# Mutations in a minibinder against echicetin subunit alpha

The target is snaclec echicetin subunit alpha, from Echis carinatus sochureki.

Target sequence: DQDCLSGWSFYEGHCYQLFRLKTWDEAEKYCNQWDGGHLVSIESNAKAEFVAQLISRKLPKSAIEDRVWIGLRDRSKREQCGHLWTDNSFVHYEHVVPPTKCFVLERQTEFRKWIAVNCEFKFPFVCKAKIPR

Starting binder sequence: SLEKKLLKALSEFKSYLKKNYPEAYELVKGIKTLSDIKKFMQANGFSADFDENPEYTDDDAVALFQNAQLSFLQKFIAENQ

Structure prediction before any mutation:
Amino acid sequence: DQDCLSGWSFYEGHCYQLFRLKTWDEAEKYCNQWDGGHLVSIESNAKAEFVAQLISRKLPKSAIEDRVWIGLRDRSKREQCGHLWTDNSFVHYEHVVPPTKCFVLERQTEFRKWIAVNCEFKFPFVCKAKIPR
Amino acid sequence: SLEKKLLKALSEFKSYLKKNYPEAYELVKGIKTLSDIKKFMQANGFSADFDENPEYTDDDAVALFQNAQLSFLQKFIAENQ
Repeated sequence: DQDCLSGWSFYEGHCYQLFRLKTWDEAEKYCNQWDGGHLVSIESNAKAEFVAQLISRKLPKSAIEDRVWIGLRDRSKREQCGHLWTDNSFVHYEHVVPPTKCFVLERQTEFRKWIAVNCEFKFPFVCKAKIPR
Repeated sequence: SLEKKLLKALSEFKSYLKKNYPEAYELVKGIKTLSDIKKFMQANGFSADFDENPEYTDDDAVALFQNAQLSFLQKFIAENQ
């Protein structure tokens, strides 16, 4: 925090801040205004705890919307099985790819579980950015 | 004003539904007032308590209404098409 912009929180060489109510795509573009700026990624249990604590501080229990975008988009159920059959042949048939889903954290799970929702909802979000020069 | 922005958003939503989902339009055509909008929002899973929460801007309130519109439409499509 000593090198981050006012209101941003420091964690392991980067700065983080919560902003309000954009679609996932708008939120990612908004985060891109800062150097190295993106929606937050959560790569470890320790970082998950940091992000959950940040959100808890920034969104009081009285907040009227507490689902929060993170920097993850879901692939379809088909992508969980891959685009290949078990014999390595490629799936060529027409199939309906389910709509892309984006992920939120929410208070009900203490901001720890990643919940897939329609990317077009407008939610608060956390940006990650490089420490300003 | 907030009421004017929400009524504009309502008008745009109704126009979209009338054109693209006329049966859904029939379900919402009677929504006309701010009070109706708030009831619609709550029925579709989004808080309408922005009057009691001064840190939320008019644009935040419109965004929450738009979320309710999306939730409504998704349910309608899933149940009827």

All structures and changes in binding described here are computed predictions, not measurements.

1. What happens when the binder's loop receives the mutation F to M at position 46? Predicted binding is reduced, so the starting design remains the parent sequence. F46 rests against target R67, F121 and F123, whereas M46 only grazes target E65 and R67. Binder L64 also loses target E65, and binder S71 loses target F121. Methionine is hydrophobic, but its flexible chain is probably a poor substitute for a flat ring beside the target's aromatic residues.

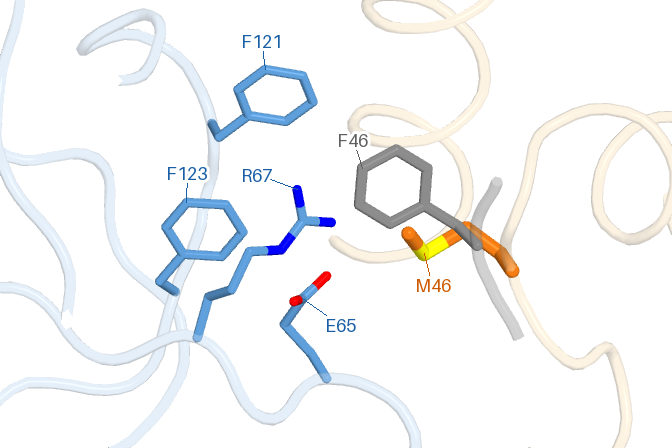
F to M at position 46, with the old side chain in gray, the new one in orange, and target E65, R67, F121 and F123 in blue. The close-ups each come from a single predicted structure, whose polar contacts are dashed; a bond that most other predictions lack is treated as absent in the text.

2. What is the effect of N to D at position 53, in the loop, together with N to D at position 67, in helix 4? Predicted binding is greatly reduced. In the parent sequence, N53 touches target I64 and hydrogen bonds to the backbone of target S62, while N67 lies against target F121 and K122 and hydrogen bonds to the K122 backbone. The variant cannot be placed reliably on the target. Aspartate lacks asparagine's side-chain hydrogen-bond donor, which could matter at either position.

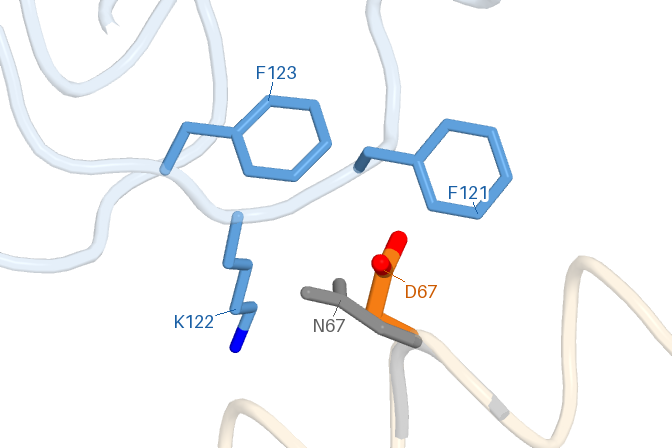
N to D at position 67 near target F121, K122 and F123, with the variant laid onto the earlier design's pose.

3. How does the binder respond to N to M at position 67? This step sharply reduces predicted binding. The modelled complex is too uncertain to assign contacts to M67. Methionine might seem a good neighbor for target F121, but it is longer than asparagine and its side chain cannot replace the hydrogen bond to the target K122 backbone. Hydrophobicity alone appears insufficient here.

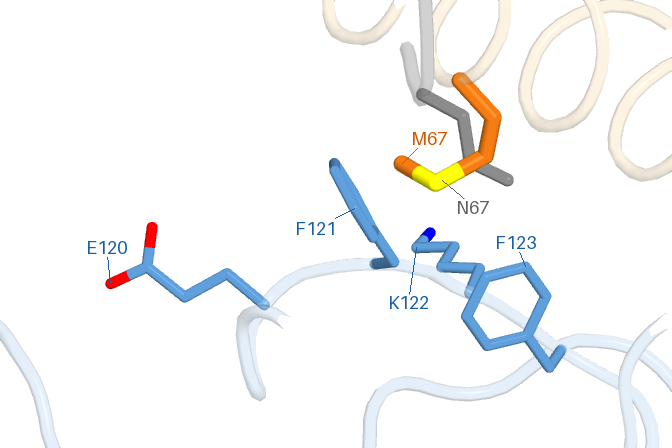
N to M at position 67, with target E120, F121, K122 and F123.

4. What follows from L to Y at position 70 and Q to Y at position 74, both in helix 4? The pair greatly reduces predicted binding. Y70 keeps leucine's contacts with target E120 and F121 and adds a hydrogen bond to target N118. Y74, like the glutamine before it, touches and hydrogen bonds to N118. Elsewhere, binder Y56 gains target A63 and binder F46 loses target F123. These contacts do not readily explain so large a decline, though the added bulk may disturb the fit.

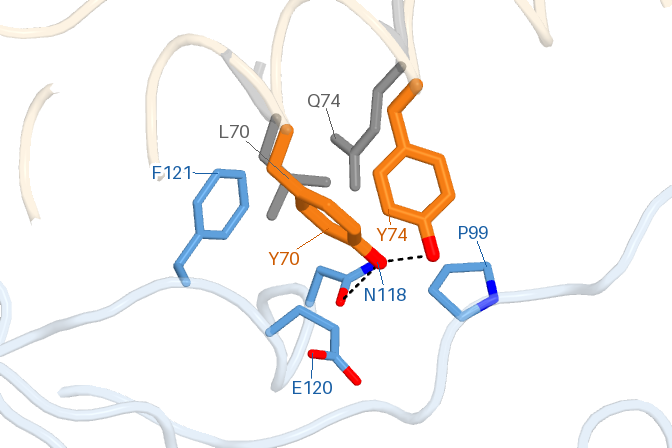
L to Y at position 70 and Q to Y at position 74, with target P99, N118, E120 and F121.

5. How do A to E at position 63 and S to V at position 71, also in helix 4, affect the design? Predicted binding is much reduced. In the parent sequence, binder A63 sits against target K122 and binder S71 against target F121. Glutamate beside lysine and valine beside phenylalanine sound complementary, yet no dependable binding arrangement emerges. One or both positions may have room only for a small side chain.

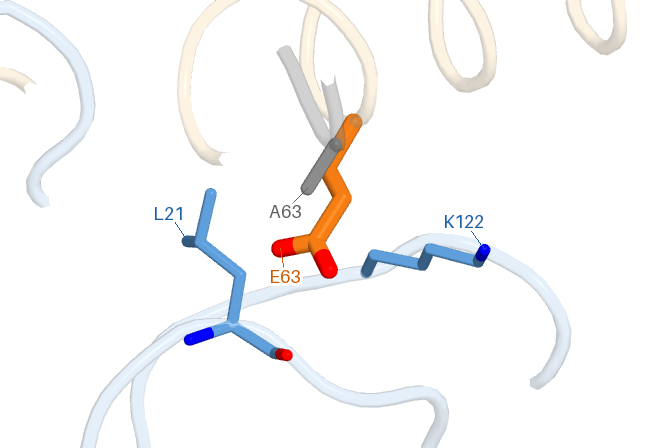
A to E at position 63, with target L21 and K122.

6. What comes of F to W at position 46 combined with D to N at position 60, in helix 4? The result is reduced predicted binding. W46 keeps target F121 and F123 but loses target R67. N60 still touches target L21 but, being neutral, gives up the salt bridge to target R20. The binder shifts, losing the hydrogen bond from its E55 backbone to R20 and the contacts of its L64 with target E65 and its S71 with target F121. New contacts, including a hydrogen bond from binder Y56 to target E65, apparently do not compensate. Either mutation could be responsible.

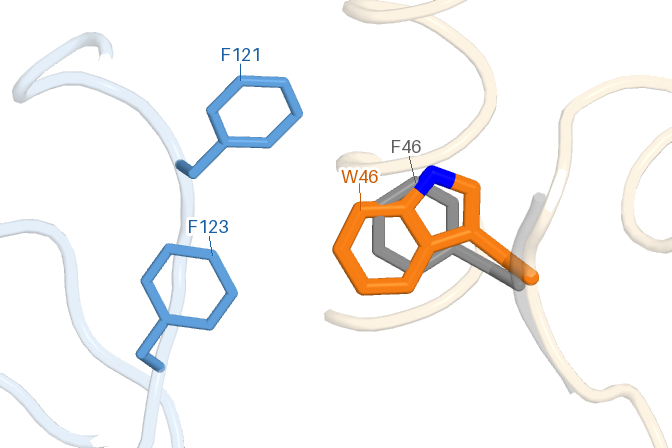
F to W at position 46 near target F121 and F123, with the old binder laid onto the new pose.

7. What happens with Y to V at position 56, in the loop, and N to V at position 67? Predicted binding is heavily reduced. Y56 originally lies against target L21 and I64 and hydrogen bonds to the I64 backbone, while N67 bonds to the target K122 backbone. Neither valine side chain can form such bonds, and the variant's position on the target is uncertain. Step 3 makes the loss of N67 a plausible cause, leaving the effect of V56 unknown.

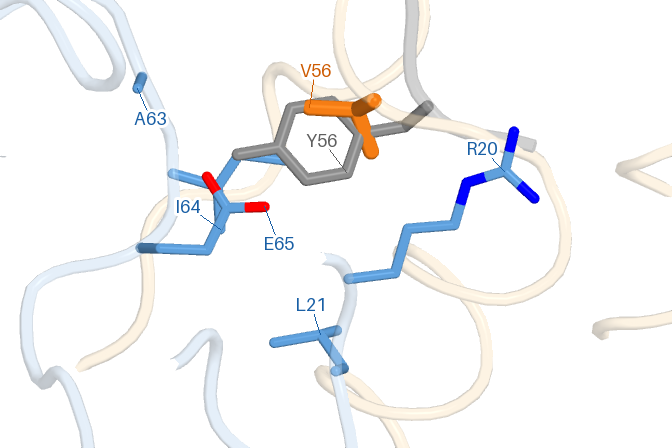
Y to V at position 56, with target R20, L21, A63, I64 and E65.

8. How does the loop respond to F to D at position 46 and D to E at position 49? A large reduction in predicted binding follows. D46 leaves target R67, F121 and F123 and merely brushes target A63. D49 has only a faint contact with target I64, and E49 has no persistent partner. As the binder shifts, its Q74 gains target F121 and its S71 loses it. Losing the ring at position 46 is the likelier cause, although this step does not separate the mutations.

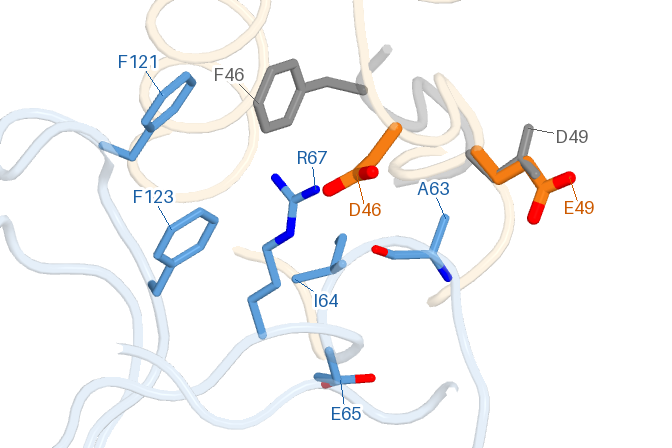
F to D at position 46 and D to E at position 49, with target A63, I64, E65, R67, F121 and F123.

9. What does L to Y at position 70 do by itself? It greatly reduces predicted binding. Y70 retains target E120 and F121 and reaches target N118, while binder Q74 no longer rests against N118. The larger ring may crowd this part of the interface. This mutation alone is enough for a decline like that in step 4, so that step says little about Y74.

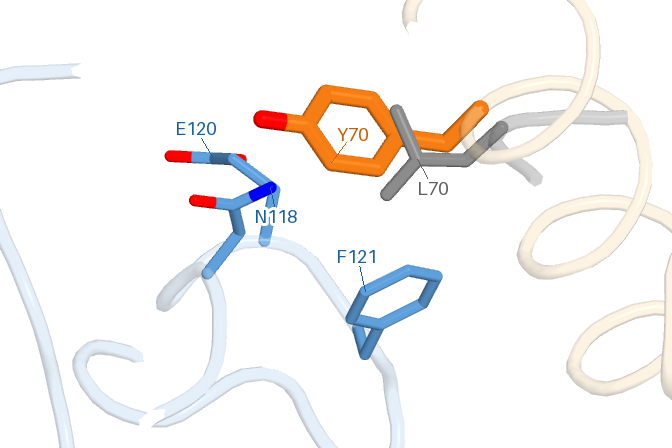
L to Y at position 70, with target N118, E120 and F121.

10. What is the effect of N to Q at position 67? Predicted binding is again greatly reduced. Glutamine keeps the amide and adds just one methylene group, yet the variant has no trustworthy placement. Together with the other replacements, this suggests that asparagine supplies both the chemistry and the precise reach needed to meet the target K122 backbone beside F121.

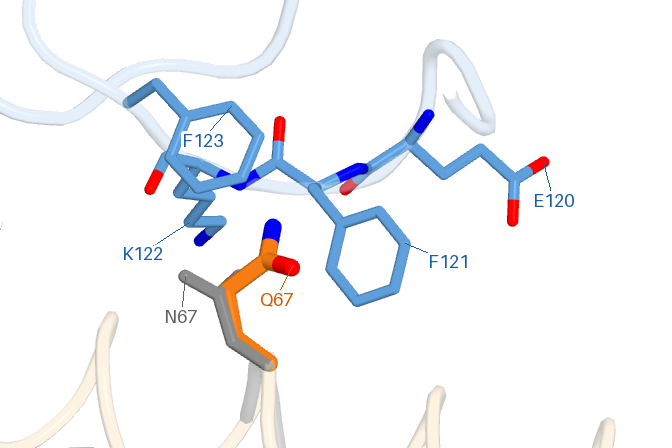
N to Q at position 67 near target E120, F121, K122 and F123, with the variant laid onto the earlier design's pose.

11. What if L to F at position 64, in helix 4, accompanies N to Q at position 67? Predicted binding is far reduced relative to the parent sequence. Binder L64 normally sits against target I64 and E65, but the variant is modelled too uncertainly to show what F64 touches. Since Q67 alone has a similar effect, phenylalanine offers no evident rescue, and its own merit remains unknown.

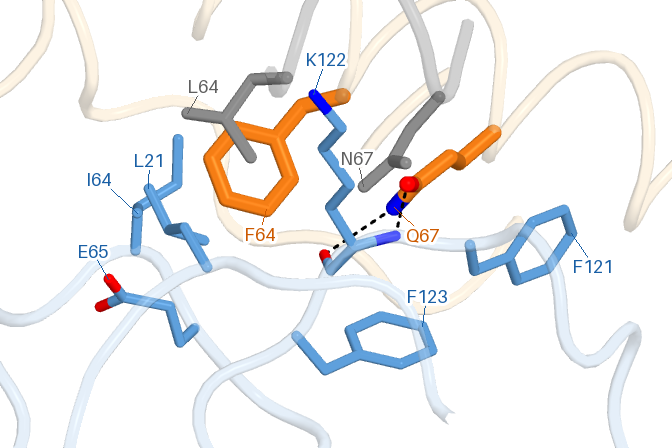
L to F at position 64 and N to Q at position 67, with target L21, I64, E65, F121, K122 and F123.

12. How does F to P at position 50, in the loop, fare? Predicted binding is essentially unchanged, and the mutation is not kept. F50 only skims target I64, and P50 makes no lasting contact. Binder S47 loses target I64, binder Y56 loses its hydrogen bond to the I64 backbone, and binder L64 loses target E65, while binder Q74 gains target F121. The loop seems to tolerate some rearrangement around I64.

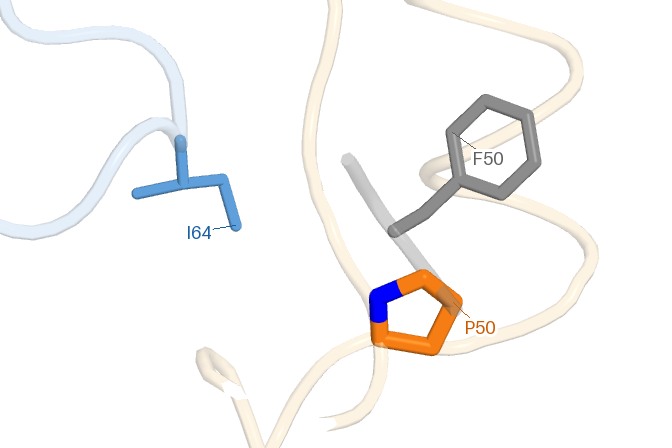
F to P at position 50, with target I64.

13. What follows from Y to T at position 56? Predicted binding is improved, and this variant becomes the parent sequence. T56 stays against target I64 but gives up tyrosine's contact with target L21 and its hydrogen bond to the I64 backbone. Binder D60 also loses L21. These losses do not explain the gain. A compact side chain may let the loop settle more comfortably, a possibility that the paired valine mutations in step 7 leave open.

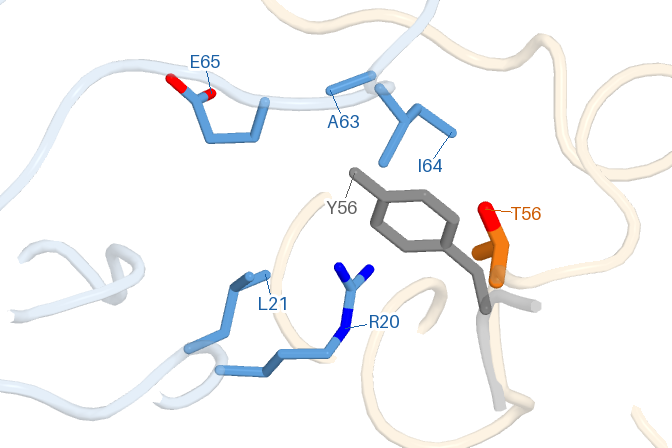
Y to T at position 56, with target R20, L21, A63, I64 and E65.

14. What happens when N to V at position 53 and Q to E at position 74 are added? The pair improves predicted binding, and both join T56 in the parent sequence. With T56 present, N53 only grazes target S62 and I64, whereas V53 settles against I64, a natural hydrophobic partner. E74 preserves glutamine's contact and hydrogen bond with target N118, and binder L70 now reaches N118 too. Either site could supply the benefit, as neither mutation is tested alone.

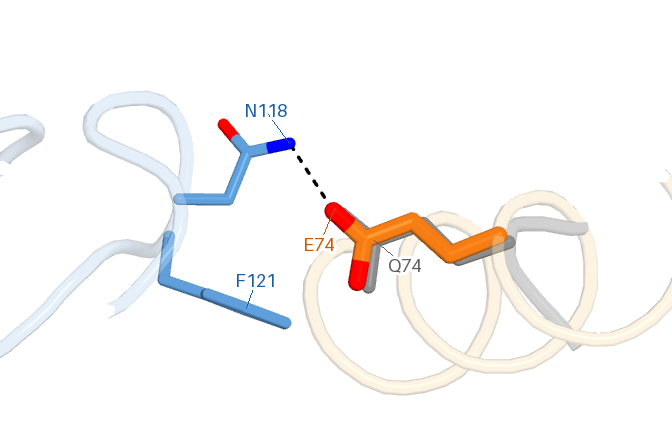
Q to E at position 74, with target N118 and F121.

15. How do the neighboring loop mutations G to E at position 45 and F to E at position 46 affect the design? They greatly reduce predicted binding. In the current parent sequence, the G45 backbone hydrogen bonds to target R67, and F46 contacts target R67, F121 and F123. Neither glutamate holds a stable contact, despite having the opposite charge to arginine. Binder T56, L64 and S71 also lose target I64, E65 and F121, respectively, although binder D60 regains target L21.

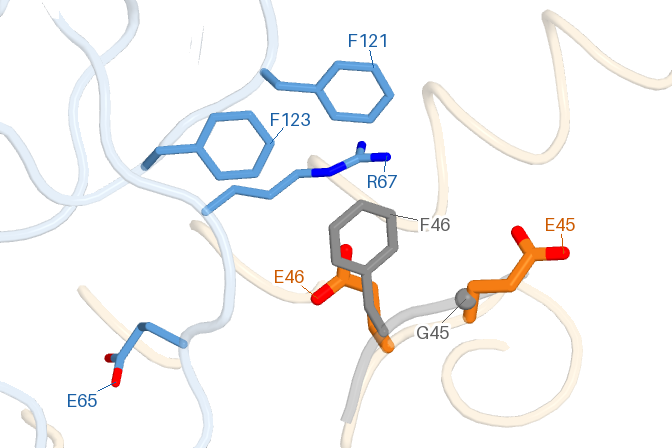
G to E at position 45 and F to E at position 46, with target E65, R67, F121 and F123.

16. What does F to E at position 46 do on its own? Predicted binding is steeply reduced. E46 finds no consistent partner, and the binder's G45 backbone loses its bond to target R67. Binder S71 also loses target F121, and binder E74 no longer rests against target N118. With the M, W and D variants, this suggests that phenylalanine's shape and aromatic surface suit the site and help hold neighboring contacts in place.

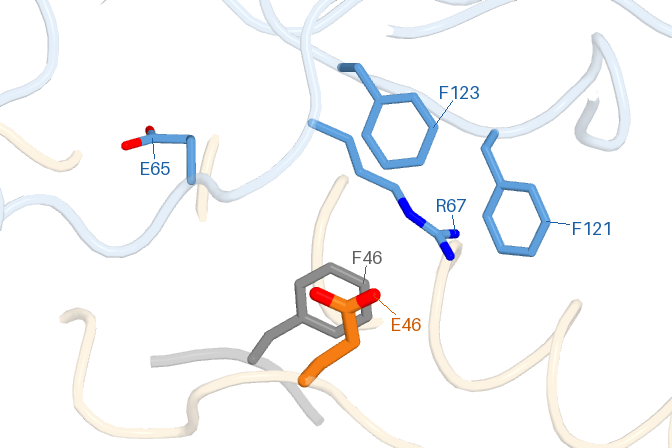
F to E at position 46, with target E65, R67, F121 and F123.

17. What is the effect of G to A at position 45? The added methyl group greatly reduces predicted binding, so the parent sequence stands. The backbone hydrogen bond to target R67 disappears, and binder L64 loses target E65. New contacts elsewhere, including a hydrogen bond from binder S47 to the target I64 backbone, do not appear to compensate. Glycine may allow a backbone shape that alanine and glutamate both disfavor.

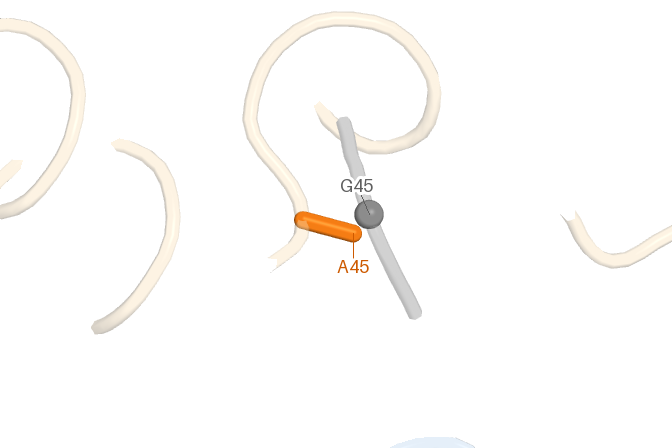
G to A at position 45, with no target residue close enough to be drawn.

The best design overall comes from step 14 and carries N to V at position 53, Y to T at position 56 and Q to E at position 74. Its predicted binding is improved over the start, and its interface is modelled with confidence.

Final binder sequence: SLEKKLLKALSEFKSYLKKNYPEAYELVKGIKTLSDIKKFMQANGFSADFDEVPETTDDDAVALFQNAQLSFLEKFIAENQ

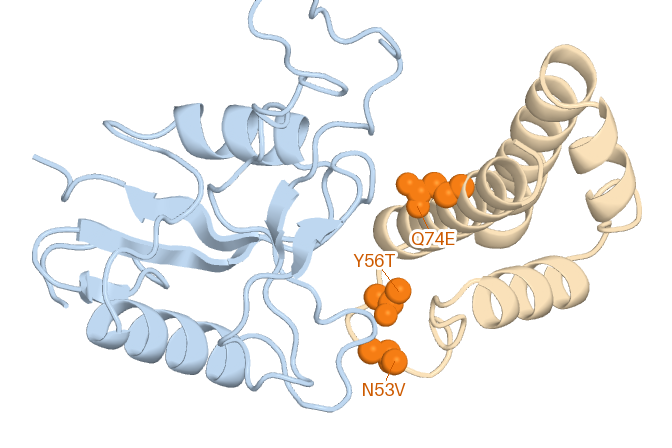
The final complex, with the target in pale blue, the binder in pale orange and the side chains that differ from the start as orange spheres.

The predictions favor a binder that fits closely against the target's loops, with side chains of the right size. The clearest preferences are binder G45, whose backbone bonds to target R67; F46, against target R67, F121 and F123; N67, bonded to the target K122 backbone; and L70, against target N118, E120 and F121.

Around target I64, the favored design places compact V53 and T56 alongside F50 and L64. It keeps acidic D60 paired with target R20, small A63 and S71 against target K122 and F121, and polar Q66 and E74 hydrogen bonded to target K122 and N118. Of these, only T56 shows a benefit in isolation.

The predictions argue against adding a side chain at position 45, replacing F46 or N67 even with similar residues, and enlarging L70 to tyrosine. They also give no support to adding an acidic residue simply because a target arginine or lysine is nearby.